# Editing a minibinder against Spore-associated protein A

The target, Spore-associated protein A: MSRSTNLRRGIAALAVATAATATLALGTGSASAVTGGTYCGATQQVDGDVYAQVCLNVSGYAAQASLHVTNHGSHSITGVAYINHNGSYEATTSCGGMTASDPGSYCSTPWDYIGNGGYAQGQAYLYIDGSYYGRFFSPSEYIG

The starting binder, 64 residues long: QERFDEDGPVSLERLIALSARVAHRLNVDMEESPRVLEETRSEVDGMSERAVYESFEEFIRRRQ

The two are predicted to dock like this:
Amino acid sequence: MSRSTNLRRGIAALAVATAATATLALGTGSASAVTGGTYCGATQQVDGDVYAQVCLNVSGYAAQASLHVTNHGSHSITGVAYINHNGSYEATTSCGGMTASDPGSYCSTPWDYIGNGGYAQGQAYLYIDGSYYGRFFSPSEYIG
Amino acid sequence: QERFDEDGPVSLERLIALSARVAHRLNVDMEESPRVLEETRSEVDGMSERAVYESFEEFIRRRQ
């Protein structure tokens, strides 16, 4: 089994970017501040038998991004998760060995201090069998 | 701070981690991480971790 089948899967990244654009209705109204909770993006099917979702966990003035991957095949999956804090990328974390089908595997960042009045969004991307499959997003939350 | 493993060939998981670390350290869009790996993967084959990291950094800086 070759780790790389020389698949040119970079094209899938464009579809993920389109979904992310639909969730970024920035500046259209007053944001409700959050001080806790878990805020998840859509679960997306990736390459037939892999599913990915990014959640943002919030506690006080801190946030944590968590990439959840469900692997129903024999795929080798590596994820990278991080937090977009007002356009700056923080808490970047790499995770390997994401092999579980039920309930899946999680790749979580450390808790990251955002502060009162900042925006935080969990982001992640993943490689499946050596090929890049684009980015996944939580909602962006206003921390207060 | 990342310490480089100088004893063996760099695995794909490690290449992914290094490219993410470079993009993070340079404070650029994290999309640069998969881009640099995709564009340079064959060129960095067989290099030490330090040499790979420096190649990723140079590649990203040229694009800025």

The site lay mostly on the target's strands and was rich in tyrosines, whose rings offer nonpolar surface and whose hydroxyls can form hydrogen bonds. The binder's first helix ran across target Thr78, Val80 and Thr92, while its second met target Tyr82, Tyr89, Tyr125, Tyr127 and Tyr132. Near the turn between these helices, binder Asp29 and Glu31 paired with the target's Arg135.

All structures and binding effects described here came from computational prediction, not laboratory measurement.

## The first helix and the loops

Round 1 put glutamine in place of Ile16, and this form was predicted to perform worse than the starting design. From the first helix, isoleucine had rested against target Thr78 and Tyr127. Glutamine still met the tyrosine and formed a hydrogen bond to the threonine, but that bond apparently did not repay the loss of nonpolar surface. Isoleucine stayed.

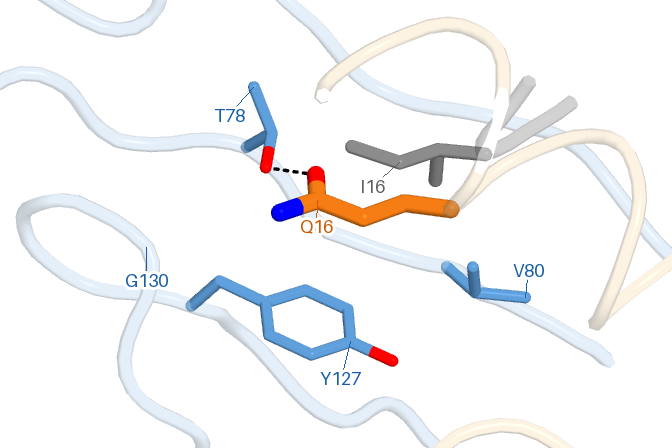
Glutamine in place of Ile16 near target Thr78, Val80 and Tyr127, with the old side chain gray, the new one orange and target residues blue. Each close-up shows one of several predicted models, with close polar atoms joined by dashes; only those that persist from model to model count as bonds in the text.

With aspartate in place of Glu6 in round 2, the computed strength of binding grew. Neither version of this loop residue touched the target steadily, so the contacts did not explain why the shorter acid helped. The variant became the current lead, the design on which further edits were made.

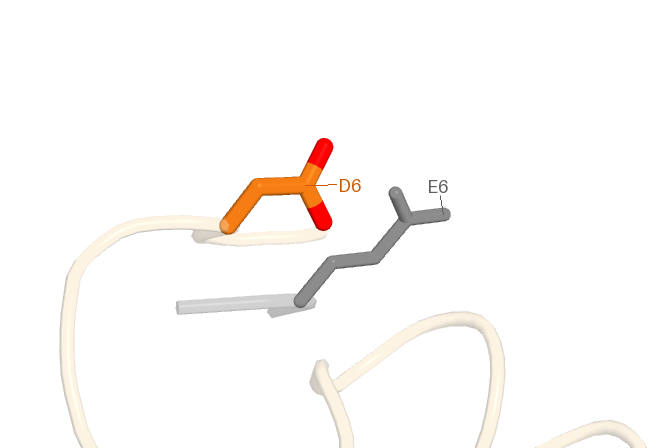
Aspartate in place of Glu6, with no target residue close enough to be drawn.

Glycine in place of Asn27, in round 3, seemed highly unfavorable to predicted binding and was dropped. This loop asparagine had no lasting target contact, yet the variant could not be placed reliably on the target. Glycine's flexibility may have unsettled the turn between the binding helices.

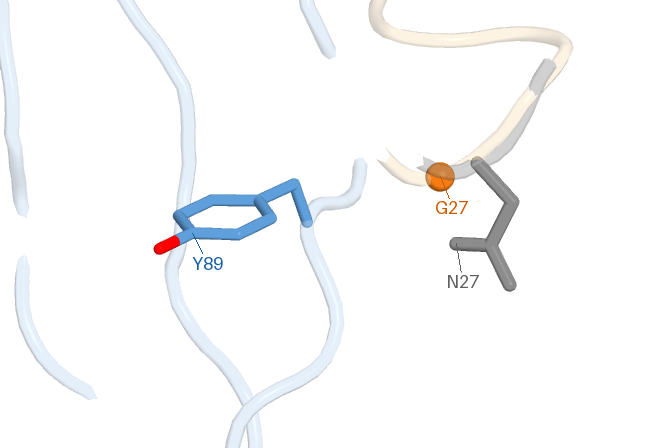
Glycine in place of Asn27, laid onto the earlier pose near target Tyr89.

Round 4 set phenylalanine in place of Ala20, which likely made a much looser binder than the current lead, as modelled. Alanine had sat against target Val80. The ring also reached target Tyr82 and Tyr125, and the backbone there hydrogen-bonded to Tyr82, but the binder shifted. Its Glu13 left target Gly96, its His24 lost a hydrogen bond to target Thr92, and its Asp29 left target Tyr89. Alanine, which was kept, probably let the helix sit close.

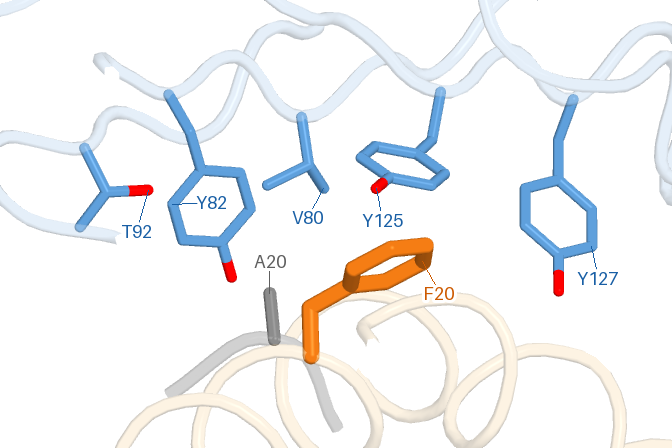
Phenylalanine in place of Ala20 among target Val80, Tyr82 and Tyr125.

## Along both binding helices

Round 5 tried aspartate in place of Leu12, isoleucine in place of Glu13 and glutamine in place of Glu31; modelled binding dropped steeply, and the edits were discarded. No dependable pose emerged. Leu12 had touched target Gly130, Glu13 had touched target Gly96, and Glu31 had formed a salt bridge with target Arg135. Neutral glutamine cannot replace that charge pairing, though its share of the loss was not isolated.

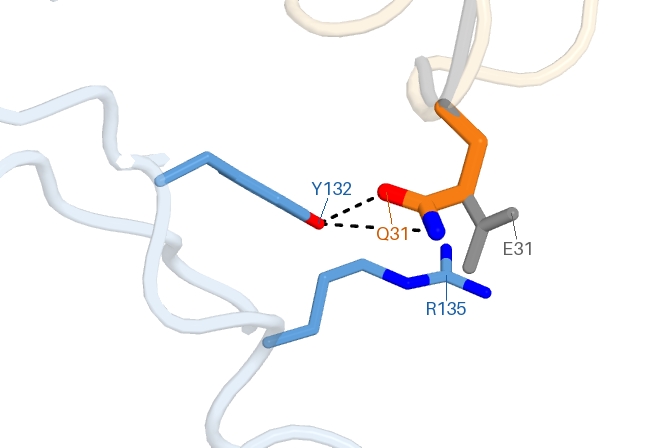
Glutamine in place of Glu31 beside target Tyr132 and Arg135.

Built into the current lead in round 6, glutamate in place of His24, tryptophan in place of Glu38 and leucine in place of Arg41 greatly loosened predicted binding. The pose became uncertain. His24 had lain against target Glu90 and Thr92, where an acid might be repelled, and Arg41 had given the target's Gly130 backbone a hydrogen bond that leucine's side chain cannot supply. Glu38 had lacked a steady partner. None of these edits was kept.

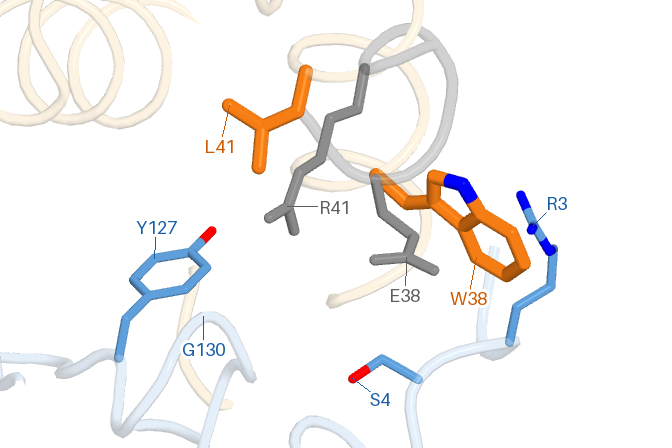
Tryptophan in place of Glu38 and leucine in place of Arg41, overlaid on the earlier pose near target Tyr127 and Gly130.

## Around target Tyr127 and Gly130

In round 7, the form with arginine in place of Leu12 was predicted to perform worse than the current lead. Leucine's packing against target Gly130 gave way to a hydrogen bond with its backbone, while binder Arg41 lost its own bond there. The edit seemingly traded one polar contact for another at the cost of packing, so leucine remained.

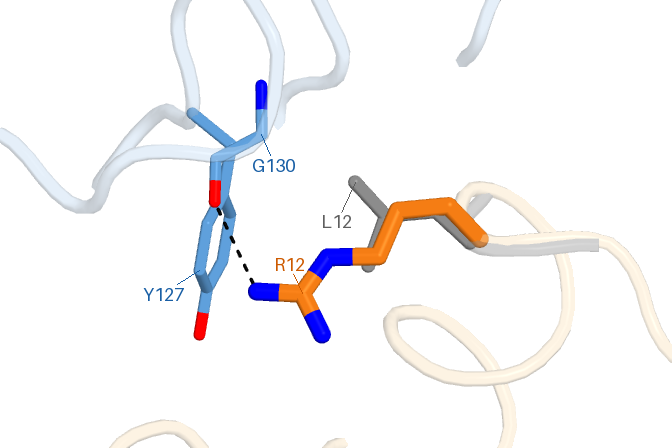
Arginine in place of Leu12 beside target Tyr127 and Gly130.

With threonine in place of Ile16 in round 8, computed binding strength shrank sharply. The rejected variant had no trustworthy pose. Threonine branches like isoleucine but is smaller and polar, so this result, alongside that for glutamine, suggested that target Thr78 and Tyr127 preferred a substantial nonpolar neighbor.

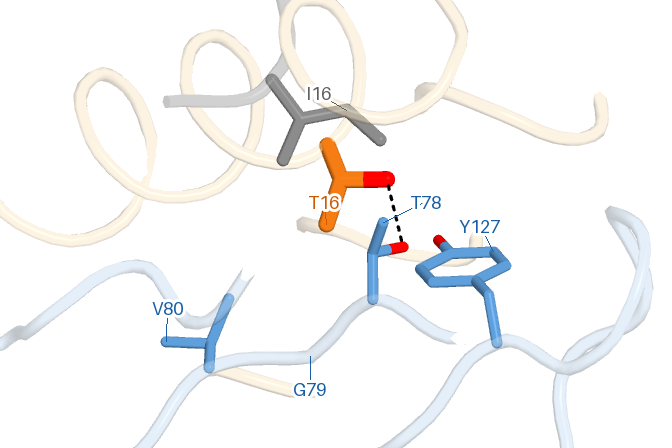
Threonine in place of Ile16 near target Thr78, Val80 and Tyr127.

Round 9 combined threonine in place of Ile16, lysine in place of Ala17 and methionine in place of Ser33, a set that appeared very unfavorable to modelled binding and was abandoned. Its placement was unresolved. Ala17 had only grazed target Ser94, and Ser33 had hydrogen-bonded to target Tyr125. Because threonine alone had already caused a large predicted loss, little could be learned about its companions.

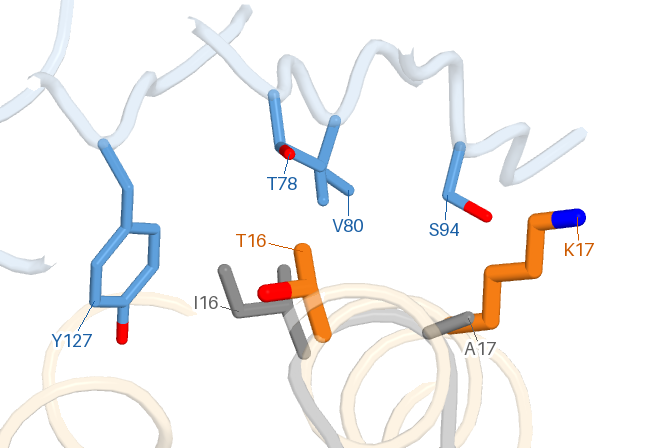
Threonine in place of Ile16 and lysine in place of Ala17, laid onto the earlier pose near target Thr78, Ser94 and Tyr127.

## The turn, the second helix and their neighbors

Histidine in place of Asp29, in round 10, was expected to make a far looser binder than the current lead. The loop aspartate had leaned on target Tyr89 and formed a salt bridge with target Arg135, and the variant found no reliable position. Losing the negative charge was a plausible cause, and aspartate stayed.

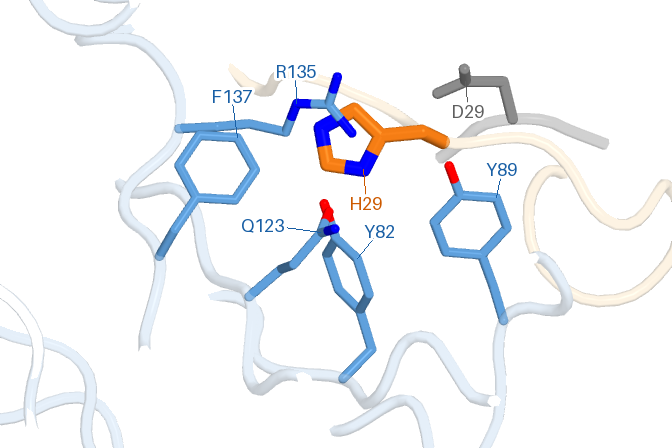
Histidine in place of Asp29, overlaid on the earlier pose near target Tyr89 and Arg135.

Round 11 tried phenylalanine in place of Leu12, proline in place of Glu38 and threonine in place of Glu39; predicted binding fell heavily, and the set was dropped. No clear pose remained. Leu12 had met target Gly130, whereas neither glutamate had a steady target contact. Proline within the second helix could have broken its backbone hydrogen bonding, although this round did not separate the edits.

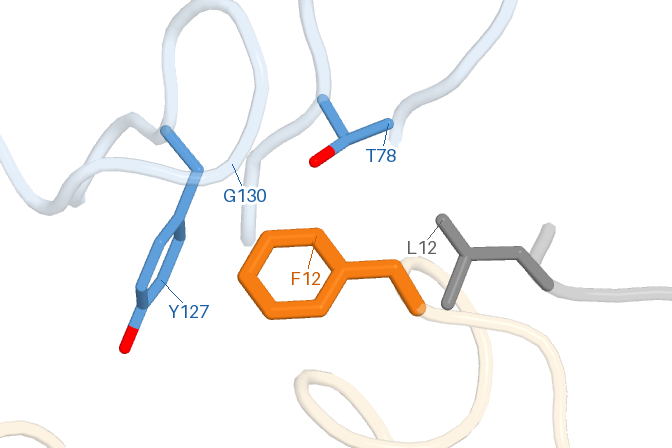
Phenylalanine in place of Leu12 near target Thr78, Tyr127 and Gly130.

Introduced in round 12, isoleucine in place of Pro34 loosened computed binding. Both residues lay against target Tyr125 and Tyr132, but the surroundings changed. Binder Glu31 and Glu38 gained hydrogen bonds to target Tyr132 and Tyr127, respectively. Meanwhile, binder His24 and Ser33 lost theirs to target Thr92 and Tyr125, and binder Asp29 lost its salt bridge. Proline was retained, and may have set a helix geometry that suited those contacts.

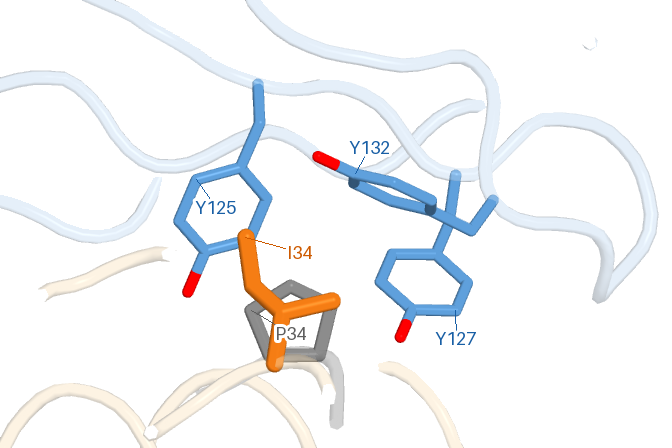
Isoleucine in place of Pro34 among target Tyr125, Tyr127 and Tyr132.

The round 13 form carried asparagine in place of Ile16, asparagine in place of Asp29 and valine in place of Arg35, and was predicted to perform far worse than the current lead. It could not be positioned with confidence and was set aside. Arg35 had no regular target partner, but the other edits removed nonpolar surface facing target Tyr127 and a charge facing target Arg135. Either might have mattered.

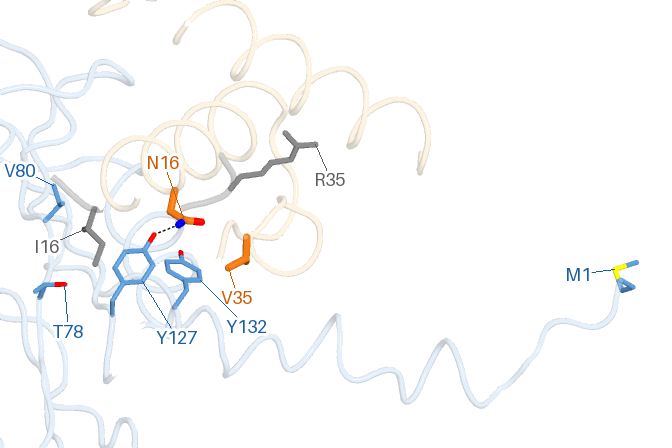
Valine in place of Arg35 and asparagine in place of Ile16, with target Thr78, Tyr127 and Tyr132.

With lysine in place of Glu31, tyrosine in place of Arg35 and arginine in place of Leu37 in round 14, modelled binding strength shrank drastically. The pose was unreliable, and the edits were rejected. Lysine reversed a charge that had paired with target Arg135, while arginine put a charge where leucine had covered target Tyr127. Both were plausible, unproven causes.

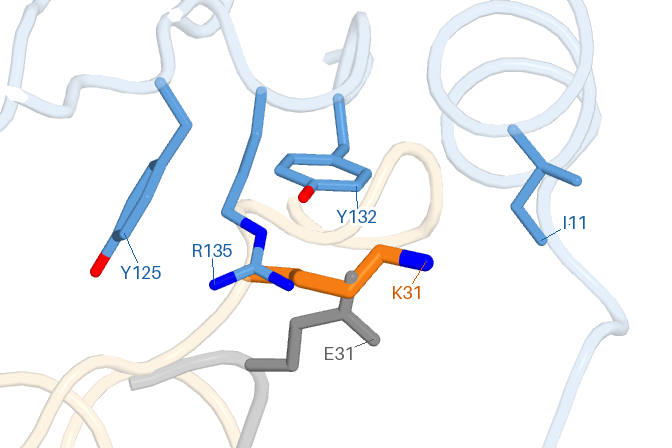
Lysine in place of Glu31, laid onto the earlier pose near target Tyr132 and Arg135.

## The tyrosine surface and its rim

Round 15 combined phenylalanine in place of Leu12, glycine in place of Ser33 and glutamate in place of Ala51, a set that appeared favorable to predicted binding. Phenylalanine kept the contact with target Gly130 and extended to target Tyr127. Glycine gave up serine's hydrogen bond and only brushed target Tyr125, while position 51, in the third helix, remained without steady contact. Binder Glu31 gained a hydrogen bond to target Tyr132, and binder Arg41 lost its bond to target Gly130.

Broader aromatic packing may have helped, but no edit could be credited alone. The result also suggested that phenylalanine was not, by itself, the trouble in round 11. All three edits entered the current lead.

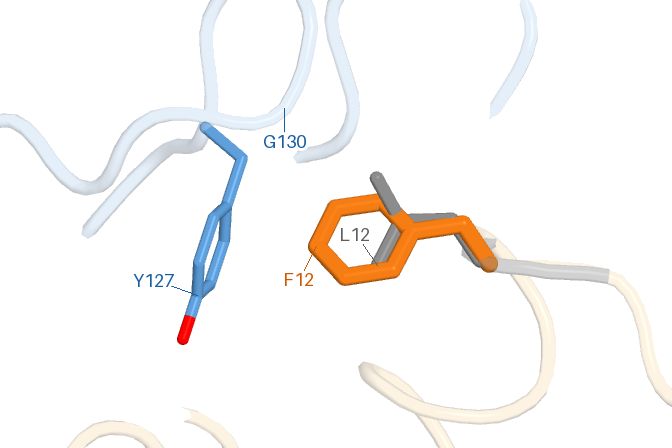
Phenylalanine in place of Leu12 beside target Tyr127 and Gly130.

In round 16, phenylalanine in place of Met30, alanine in place of Pro34 and lysine in place of Leu37 were expected to make a much looser binder than the current lead. The discarded variant had no convincing pose. Met30 had nestled against target Tyr82 and Tyr89, Pro34 against target Tyr125 and Tyr132, and Leu37 against target Tyr127. Changing size, shape and charge together probably spoiled this nonpolar face of the second helix.

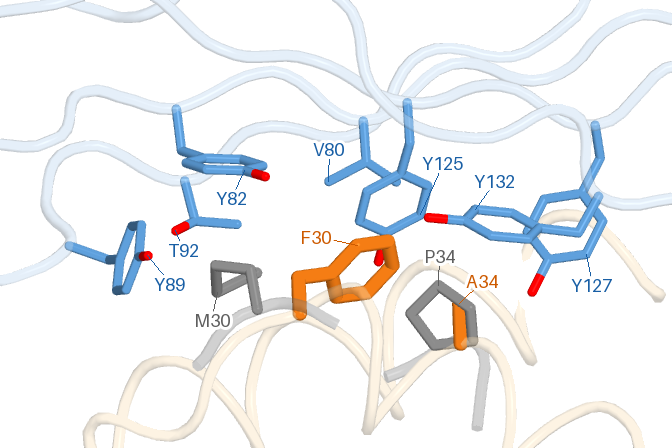
Phenylalanine in place of Met30 and alanine in place of Pro34, overlaid on the earlier pose near target Tyr82, Tyr89, Tyr125 and Tyr132.

Round 17 tried aspartate in place of Glu13; computed binding held about steady. Glutamate had touched target Gly96, whereas the shorter acid lay against target Thr78 and hydrogen-bonded to it. The exchange seemed roughly even, and the current lead kept glutamate.

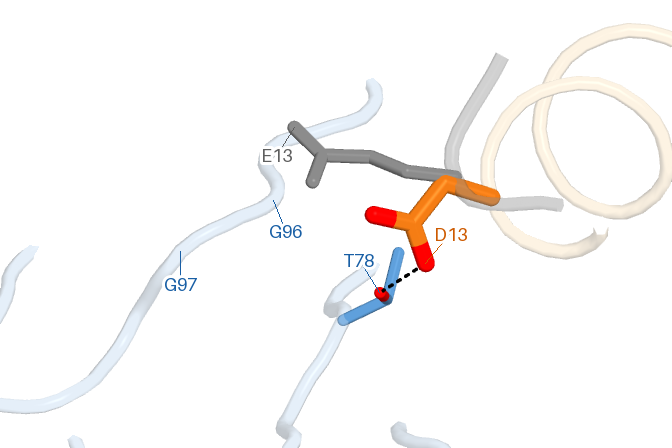
Aspartate in place of Glu13 near target Thr78, Gly96 and Gly97.

## The whole interface

The best design came from round 15 and carried Asp6, Phe12, Gly33 and Glu51. It was predicted to bind far better than the start, with a confidently modelled interface.

Its sequence: QERFDDDGPVSFERLIALSARVAHRLNVDMEEGPRVLEETRSEVDGMSEREVYESFEEFIRRRQ

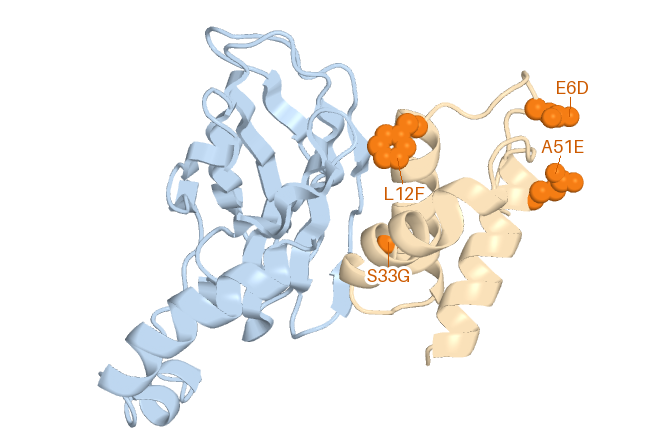
The final complex, with the target pale blue, the binder pale orange and side chains that differ from the start as orange spheres.

The predictions favored a nonpolar binder face over the target's tyrosines. On the first helix, that meant isoleucine at 16 against target Thr78 and Tyr127, a small alanine at 20 over target Val80, and leucine or phenylalanine at 12. On the second, it meant Met30, Pro34 and Leu37, although only the proline was tested alone. They also favored acids at binder positions 29 and 31 facing target Arg135. The best design retained His24 beside target Glu90 and Thr92, and either acid served at position 13.

The predictions argued against polar residues at binder position 16, bulk at 20, arginine at 12, glycine at 27 and removal of the acids facing target Arg135. Above all, they favored keeping the packing and salt bridges intact together, since new contacts often failed to make up for those they displaced.